Researcher: How does a nanobody grip a largely greasy, helical surface with charged side chains beside it? Our target is an NTP-binding protein from Sutterellaceae, possibly just one domain.

Target: MKIDQETVTFEDIGHWEELAKRALGQSDAVFDCSGVRNADSALLALILKWLQQAQQQKLQAKIVNLPEGMWSLAKLYGVRELIRPYCEKTSTAQI

Starting nanobody: QVQLQESGGGLVQPGGSLRLSCAASGTFFISLLMGWYRQAPGKERELVASIFVDGNTKYAESVEGRFTISRDNVKNTLYLQMNSLKPEDTAMYYCRDEVLDSWGQGTQVTVSS

This is the structural model for those sequences.
Amino acid sequence: MKIDQETVTFEDIGHWEELAKRALGQSDAVFDCSGVRNADSALLALILKWLQQAQQQKLQAKIVNLPEGMWSLAKLYGVRELIRPYCEKTSTAQI
Amino acid sequence: QVQLQESGGGLVQPGGSLRLSCAASGTFFISLLMGWYRQAPGKERELVASIFVDGNTKYAESVEGRFTISRDNVKNTLYLQMNSLKPEDTAMYYCRDEVLDSWGQGTQVTVSS
Repeated sequence: MKIDQETVTFEDIGHWEELAKRALGQSDAVFDCSGVRNADSALLALILKWLQQAQQQKLQAKIVNLPEGMWSLAKLYGVRELIRPYCEKTSTAQI
Repeated sequence: QVQLQESGGGLVQPGGSLRLSCAASGTFFISLLMGWYRQAPGKERELVASIFVDGNTKYAESVEGRFTISRDNVKNTLYLQMNSLKPEDTAMYYCRDEVLDSWGQGTQVTVSS
């Protein structure tokens, strides 16, 4: 699933969560952030909800193009180590 | 794995107030989206209020203006201030981490004379 919005807001989470569920139902367990310019907590929450669902379906989750500012937010909320194992190794997390 | 524990329920007269607390433990991270749910006897569990980590809130129409959801990210604790309580508010109240789909055991609120 690819995010094609520059900013994900609190109001957008439900929309993207539904698209993520559909992609997981088709065994597409790749979360692509390449369209996002503004890292915020709504995107982080969406990623965590998606990871939880991918794990429940026993899919190999992968996150690609994570915005750089997301690592600071993930550290702030204590969830960095929850997402780091799923990040694409060619875009290795730098924290 | 987050563990949720509710407290603050009890018996109160109509028009009274209660403050519910939900302590999150068992992990070092802050829950990004939290909610209070309630279930009255013979009814389905319903959302009462939710709060996002940035402070954005949503309320069920039936409690808007009377209930206030809040959170303390340092203590990793969720609150529900319930004012102007009515008999219809009688239910088991549950705390939920919406991101991780984790539930507490619940705390009973009874509004009766």

Modeller: It has to cover nonpolar groups without stranding a charge. All structures here are computed, and every binding outcome is judged from them rather than measured. Numbering is sequential along each chain, with no antibody scheme. Each step is compared with the reference, the best design so far, which is initially the starting nanobody.

Researcher: What happens with binder Asn56 to Pro, in CDR2?

Modeller: It is predicted to be tolerated, with no real change. Proline rests against target Phe10 as asparagine does, and binder Asp54 gains a hydrogen bond to target Ser41 without evident benefit. The reference keeps Asn56.

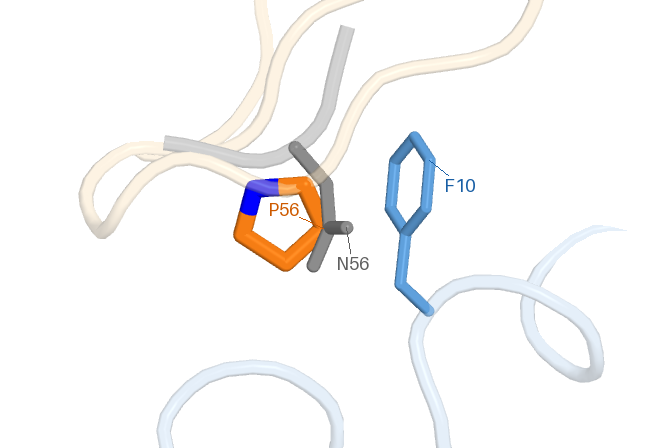
Binder Asn56 to Pro beside target Phe10, with the old side chain gray, the new one orange and target residues blue. Here and below, any dashes link polar atoms that lie close in one sampled model; only those that persist from model to model count as bonds in the text.

Researcher: And Leu32 to Val, in CDR1?

Modeller: Predicted affinity falls. Leucine lies against target Leu44, Ala45, Leu48 and Tyr77, whereas the valine variant has no reliable placement. The shorter side chain probably cannot reach across this hydrophobic patch, so Leu32 stays.

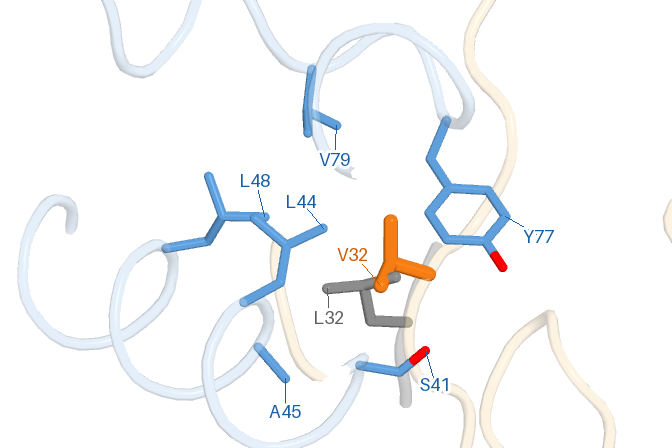
Binder Leu32 to Val near target Leu44, Ala45, Leu48 and Tyr77.

Researcher: What about Phe52 to Tyr, in CDR2?

Modeller: That variant is predicted to bind more weakly and is set aside. Phenylalanine contacts target Phe10, Ile13, Ser41, Ala42 and Ala45; with tyrosine, the binding geometry is uncertain. There may be no room or partner for the hydroxyl.

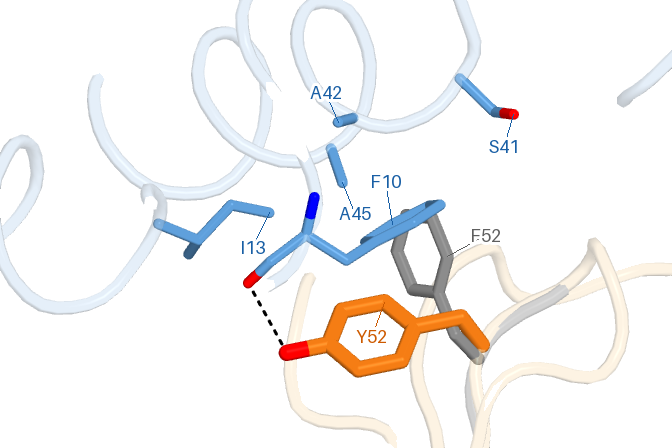
Binder Phe52 to Tyr among target Phe10, Ile13, Ser41, Ala42 and Ala45.

Researcher: In CDR3, how does Val99 to Tyr fare?

Modeller: It underperforms in silico. Valine nestles against target Leu48 and Lys49, while the tyrosine variant finds no convincing pose. The ring is plausibly too bulky, and valine remains.

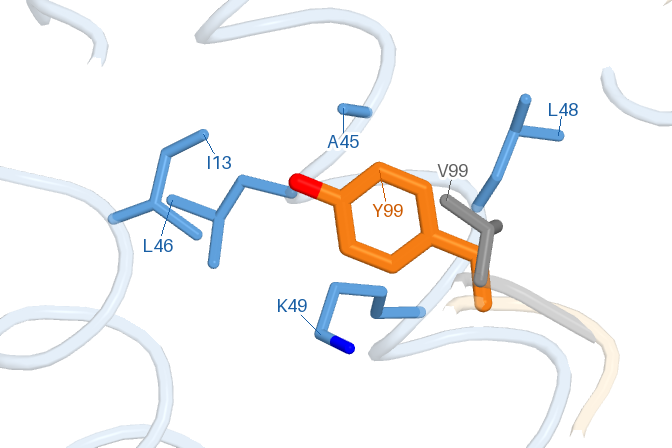
Binder Val99 to Tyr, overlaid on the reference pose, near target Ala45, Leu48 and Lys49.

Researcher: What does Val53 to Leu do in CDR2?

Modeller: It is predicted to diminish binding. Valine touches the ring of target Tyr77, and with leucine the complex cannot be placed confidently. Both are hydrophobic, so shape is the likelier issue. Val53 is kept.

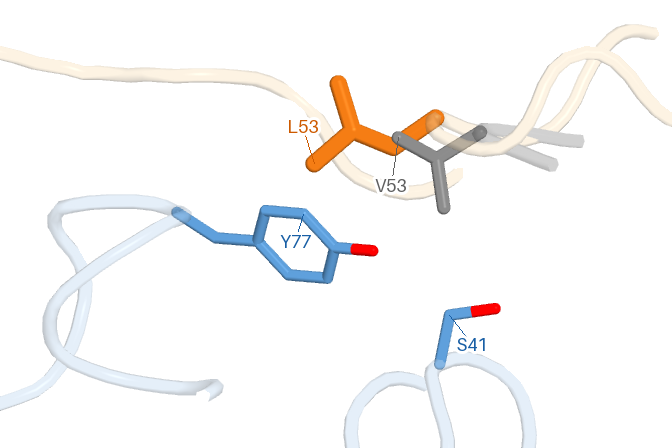
Binder Val53 to Leu beside target Ser41 and Tyr77.

Researcher: Suppose we take Val99 to Glu?

Modeller: Predicted affinity falls, so the reference stands. Target Lys49 might seem a partner for glutamate, but no dependable pose emerges. Valine also covers target Leu48, where burying a charge would probably be costly.

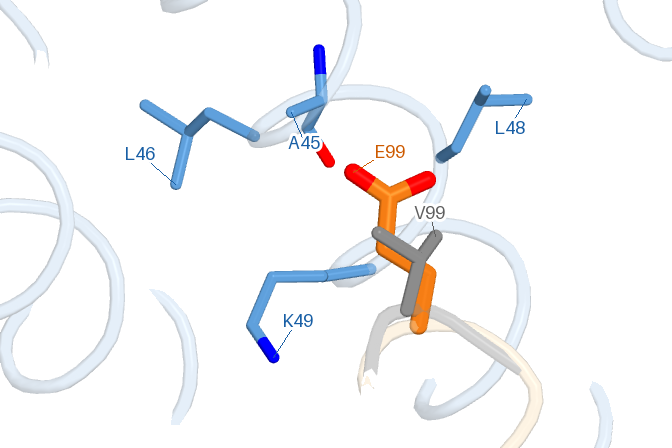
Binder Val99 to Glu, superimposed on the reference pose, near target Leu48 and Lys49.

Researcher: And Glu98 to Asp together with Val99 to Leu?

Modeller: The pair is predicted to be damaging and is dropped. In the reference, the backbone of Glu98 hydrogen-bonds to target Lys49, next to the Val99 packing. The variant's pose is unresolved, and neither mutation can be blamed alone.

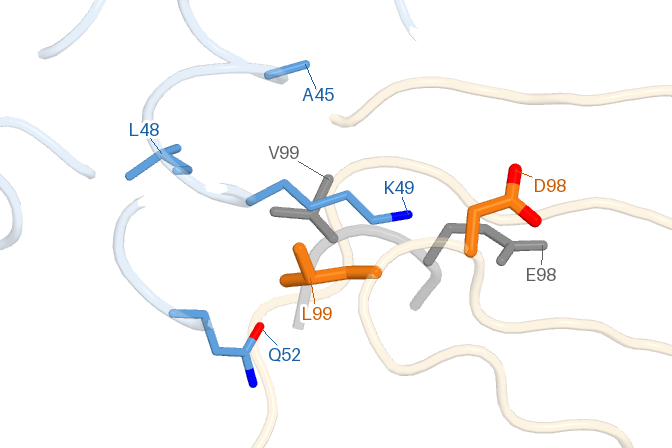
Binder Glu98 to Asp and Val99 to Leu near target Ala45, Leu48, Lys49 and Gln52.

Researcher: What comes of Leu33 to Tyr, in CDR1?

Modeller: It is predicted to bind more tightly and becomes the reference. Leucine only grazes target Phe10, whereas tyrosine packs against target Ile13. The larger ring seems to fill space that leucine leaves open.

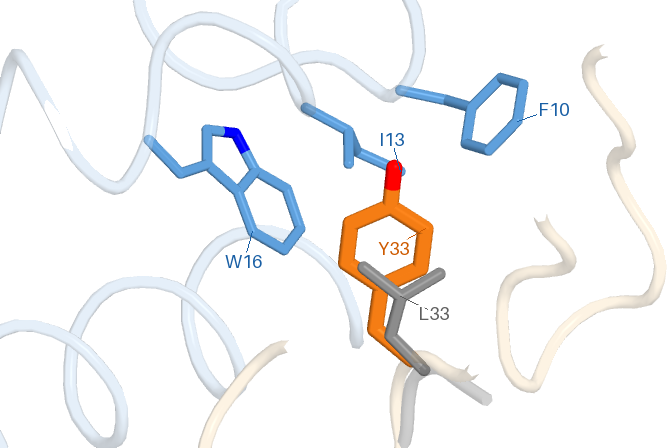
Binder Leu33 to Tyr near target Phe10, Ile13 and Trp16.

Researcher: How about Phe52 to Leu?

Modeller: Predicted affinity rises, and Leu52 is carried forward. It keeps target Phe10, Ser41 and Ala42 but gives up Ile13 and Ala45. Binder Tyr33 now reaches target Ala45 and Glu17, hydrogen-bonding to the latter, which suggests that the smaller neighbour lets it settle. The gain comes even though binder Phe29 loses target Gly78, Ile30 loses its backbone hydrogen bond to target Tyr77, and Leu32 leaves that ring.

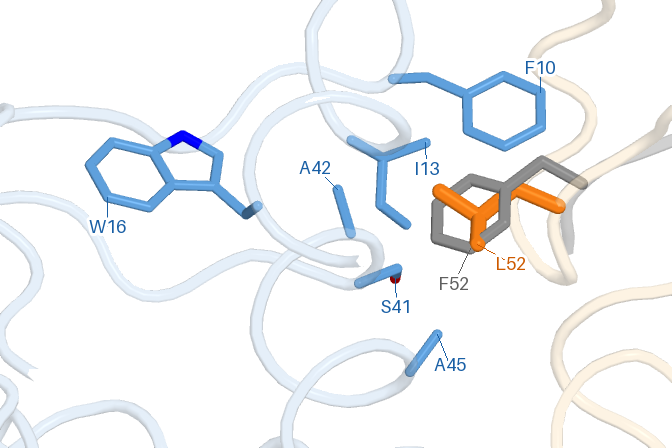
Binder Phe52 to Leu among target Phe10, Ile13, Ser41, Ala42 and Ala45.

Researcher: What follows from Tyr33 to Asn?

Modeller: The variant is predicted to bind far more weakly, with no trustworthy pose. Tyrosine spans target Phe10, Ile13, Glu17 and Ala45. Asparagine can hydrogen-bond too, but is presumably too short and polar to cover that surface. Tyr33 stays.

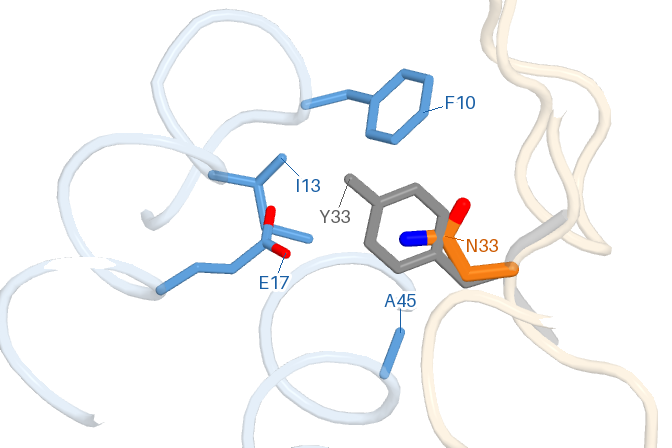
Binder Tyr33 to Asn, laid over the reference pose, with target Phe10, Ile13, Glu17 and Ala45.

Researcher: And Asp54 to Thr, in CDR2?

Modeller: Predicted affinity falls steeply, so Asp54 is retained. Aspartate sits against target Ser41, and the threonine variant lacks a credible placement. That modest contact does not explain so large a loss.

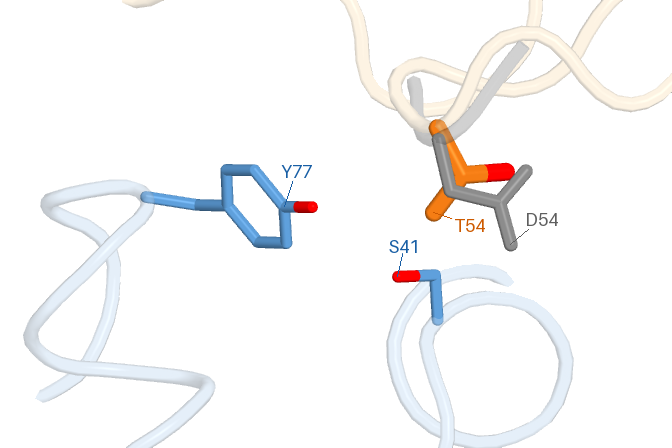
Binder Asp54 to Thr, overlaid on the reference pose, near target Ser41 and Tyr77.

Researcher: What if Tyr33 to Trp comes with Ser50 to Tyr, in CDR2?

Modeller: Together they underperform in silico and are not adopted. Tryptophan keeps tyrosine's packing partners and adds target Lys49, but lacks the hydrogen bond to target Glu17. Tyr50 presses on target Phe10, which serine only brushes, while binder Lys58 loses its hydrogen bond to that residue's backbone. Crowding is possible, though this step cannot separate the mutations.

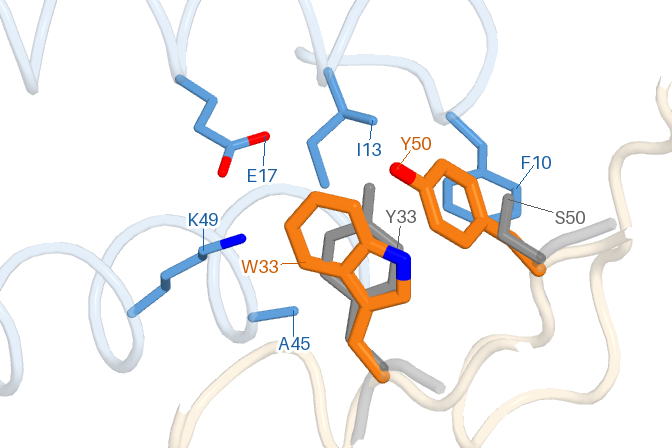
Binder Tyr33 to Trp and Ser50 to Tyr with target Phe10, Ile13, Glu17, Ala45 and Lys49.

Researcher: How does Glu98 to Leu turn out?

Modeller: It is predicted to diminish binding, and Glu98 remains. Leucine preserves the backbone hydrogen bond to target Lys49 and removes a repulsion near target Glu17, but forfeits the salt bridge that glutamate makes with Lys49 in this reference. Binder Tyr33 also loses target Glu17 and Ala45. These losses apparently outweigh binder Leu32 regaining target Tyr77.

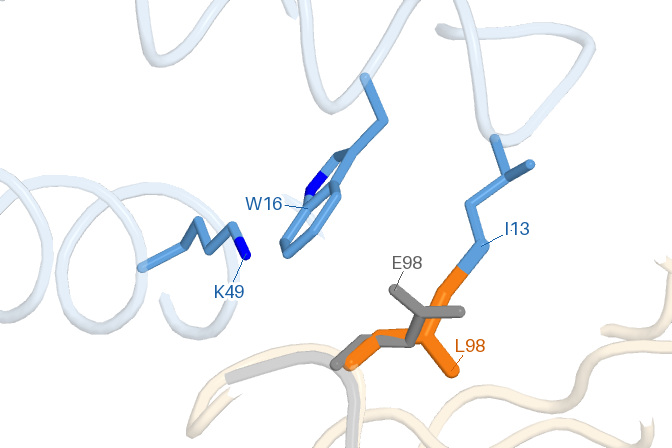
Binder Glu98 to Leu near target Ile13, Trp16 and Lys49.

Researcher: And Ile51 to Met, in CDR2?

Modeller: Predicted affinity is essentially unchanged. Either side chain makes only glancing contact with target Phe10, so the position probably contributes little directly. The reference keeps isoleucine.

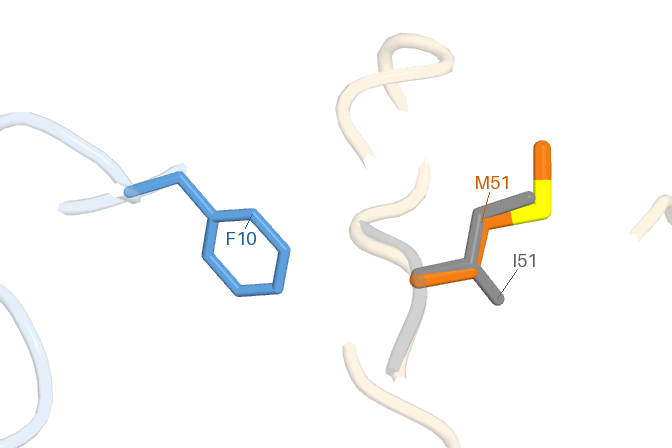
Binder Ile51 to Met near target Phe10.

Researcher: What about Tyr33 to Trp with Leu100 to Phe, in CDR3?

Modeller: This combination is predicted to be advantageous and becomes the reference. Tryptophan again trades the hydrogen bond to target Glu17 for added packing on target Lys49. Phe100 lies against target Gln52, which leucine hardly reaches. Binder Phe29 recovers target Gly78, Ile30 and Leu32 recover their contacts with target Tyr77, and binder Glu98 no longer sits close to target Glu17. Neither mutation is seen alone, so the credit belongs to the pair.

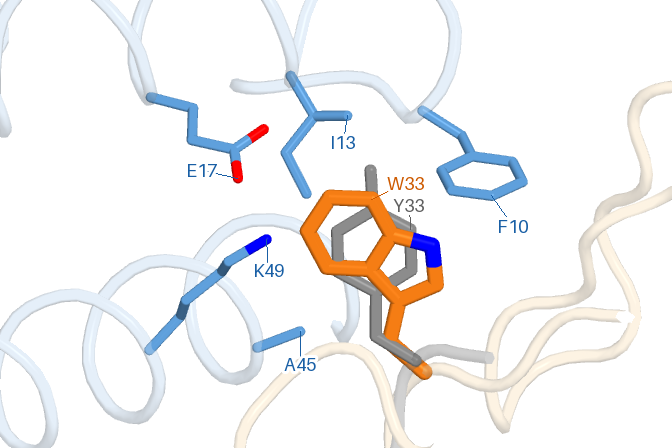
Binder Tyr33 to Trp among target Phe10, Ile13, Glu17, Ala45 and Lys49.

Researcher: What happens with Phe29 to Arg, in CDR1, plus Leu52 to Phe?

Modeller: Predicted affinity falls sharply, and both are discarded. Phe29 covers target Gly78, Val79 and Leu82; arginine retains only Leu82. Phe52 gains target Ile13 but loses Ser41. Binder Trp33, Asp54 and Lys58 also lose contacts with target Glu17, Ser41 and Phe10, respectively. Poorer hydrophobic cover and crowding beside Trp33 could both contribute.

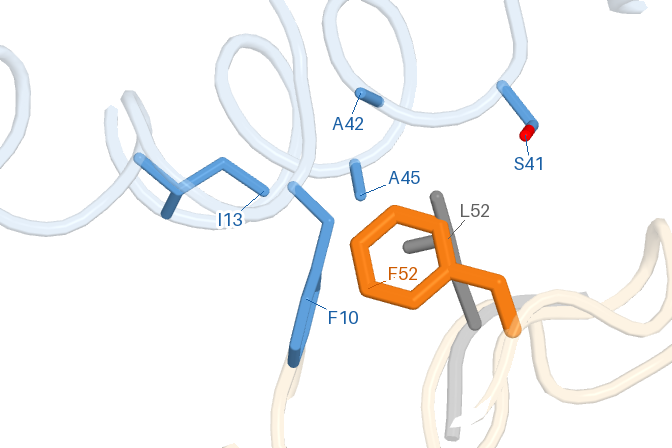
Binder Leu52 to Phe among target Phe10, Ile13, Ser41, Ala42 and Ala45.

Researcher: And Val99 to Glu on this reference?

Modeller: It is predicted to be severely damaging, leaving the pose undetermined. Valine now rests on target Ala45 and Leu48, a nonpolar spot that seems ill suited to a carboxylate. Val99 stays.

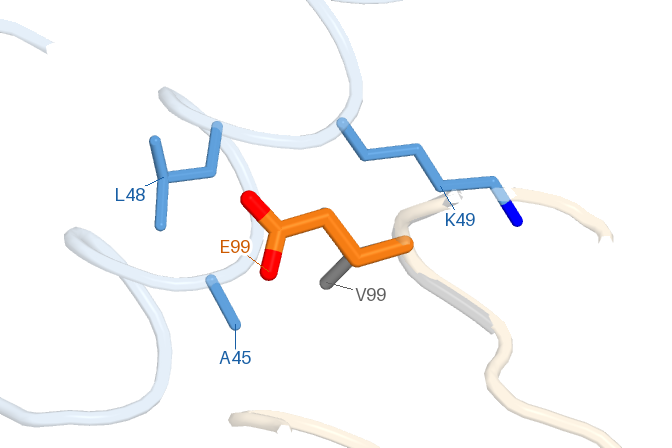
Binder Val99 to Glu, superimposed on the reference pose, near target Ala45, Leu48 and Lys49.

Researcher: How do Phe29 to Leu and Val99 to Ala fare together?

Modeller: They are predicted to bind more weakly, leaving the reference unchanged. Leu29 holds no lasting target contact, and Ala99 touches target Leu48 and Lys49 instead of Ala45 and Leu48. The backbone hydrogen bonds from binder Ile30 and Glu98 disappear, as does Trp33's contact with target Glu17. Smaller side chains may loosen both loops, but their shares are unknown.

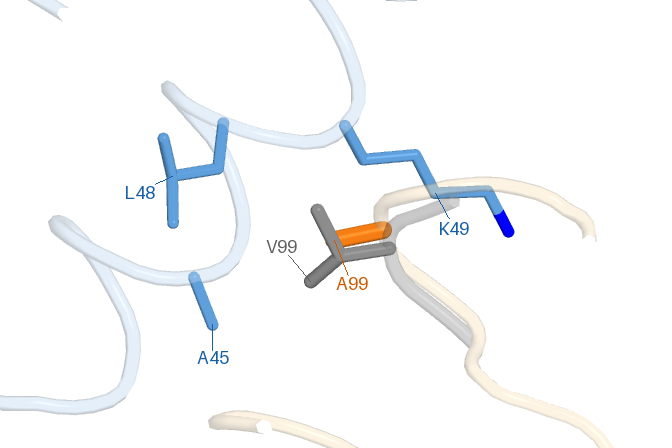
Binder Val99 to Ala near target Ala45, Leu48 and Lys49.

Researcher: Which design is best overall?

Modeller: The one carrying Trp33, Leu52 and Phe100. It has a confidently modelled interface and is predicted to bind far more tightly than the starting nanobody.

Final nanobody: QVQLQESGGGLVQPGGSLRLSCAASGTFFISLWMGWYRQAPGKERELVASILVDGNTKYAESVEGRFTISRDNVKNTLYLQMNSLKPEDTAMYYCRDEVFDSWGQGTQVTVSS

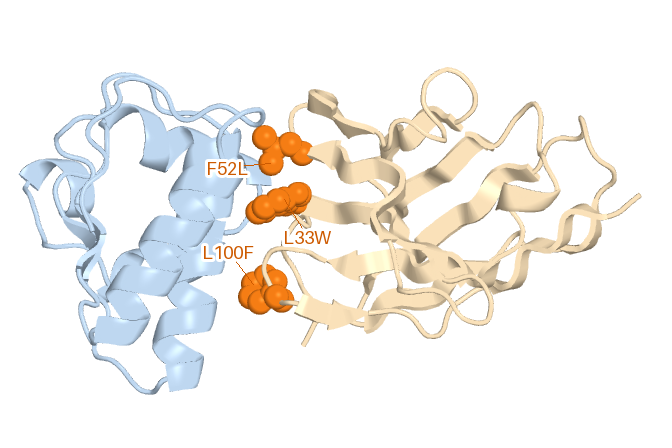
The whole final complex, with the target pale blue, the binder pale orange and side chains that differ from the start as orange spheres.

Researcher: So what does this target want from a binder?

Modeller: The predictions favor hydrophobic side chains matched in size to each patch. In CDR1, that means Phe29 over target Val79 and Leu82, Leu32 against target Leu44, Ala45, Leu48 and Tyr77, and a large aromatic at binder position 33 spanning target Phe10, Ile13 and Ala45. Beside that ring, they favor leucine at binder position 52. Compact valines suit binder positions 53 and 99, and Phe100 against target Gln52 is favored in combination with Trp33.

Among polar features, they favor keeping binder Asp54 and Glu98, along with the hydrogen bonds from the Ile30 backbone to target Tyr77 and from binder Lys58 to the target Phe10 backbone. They argue against shortening Leu32, a small polar residue at binder position 33, tyrosine at 52, and bulk or negative charge at 99.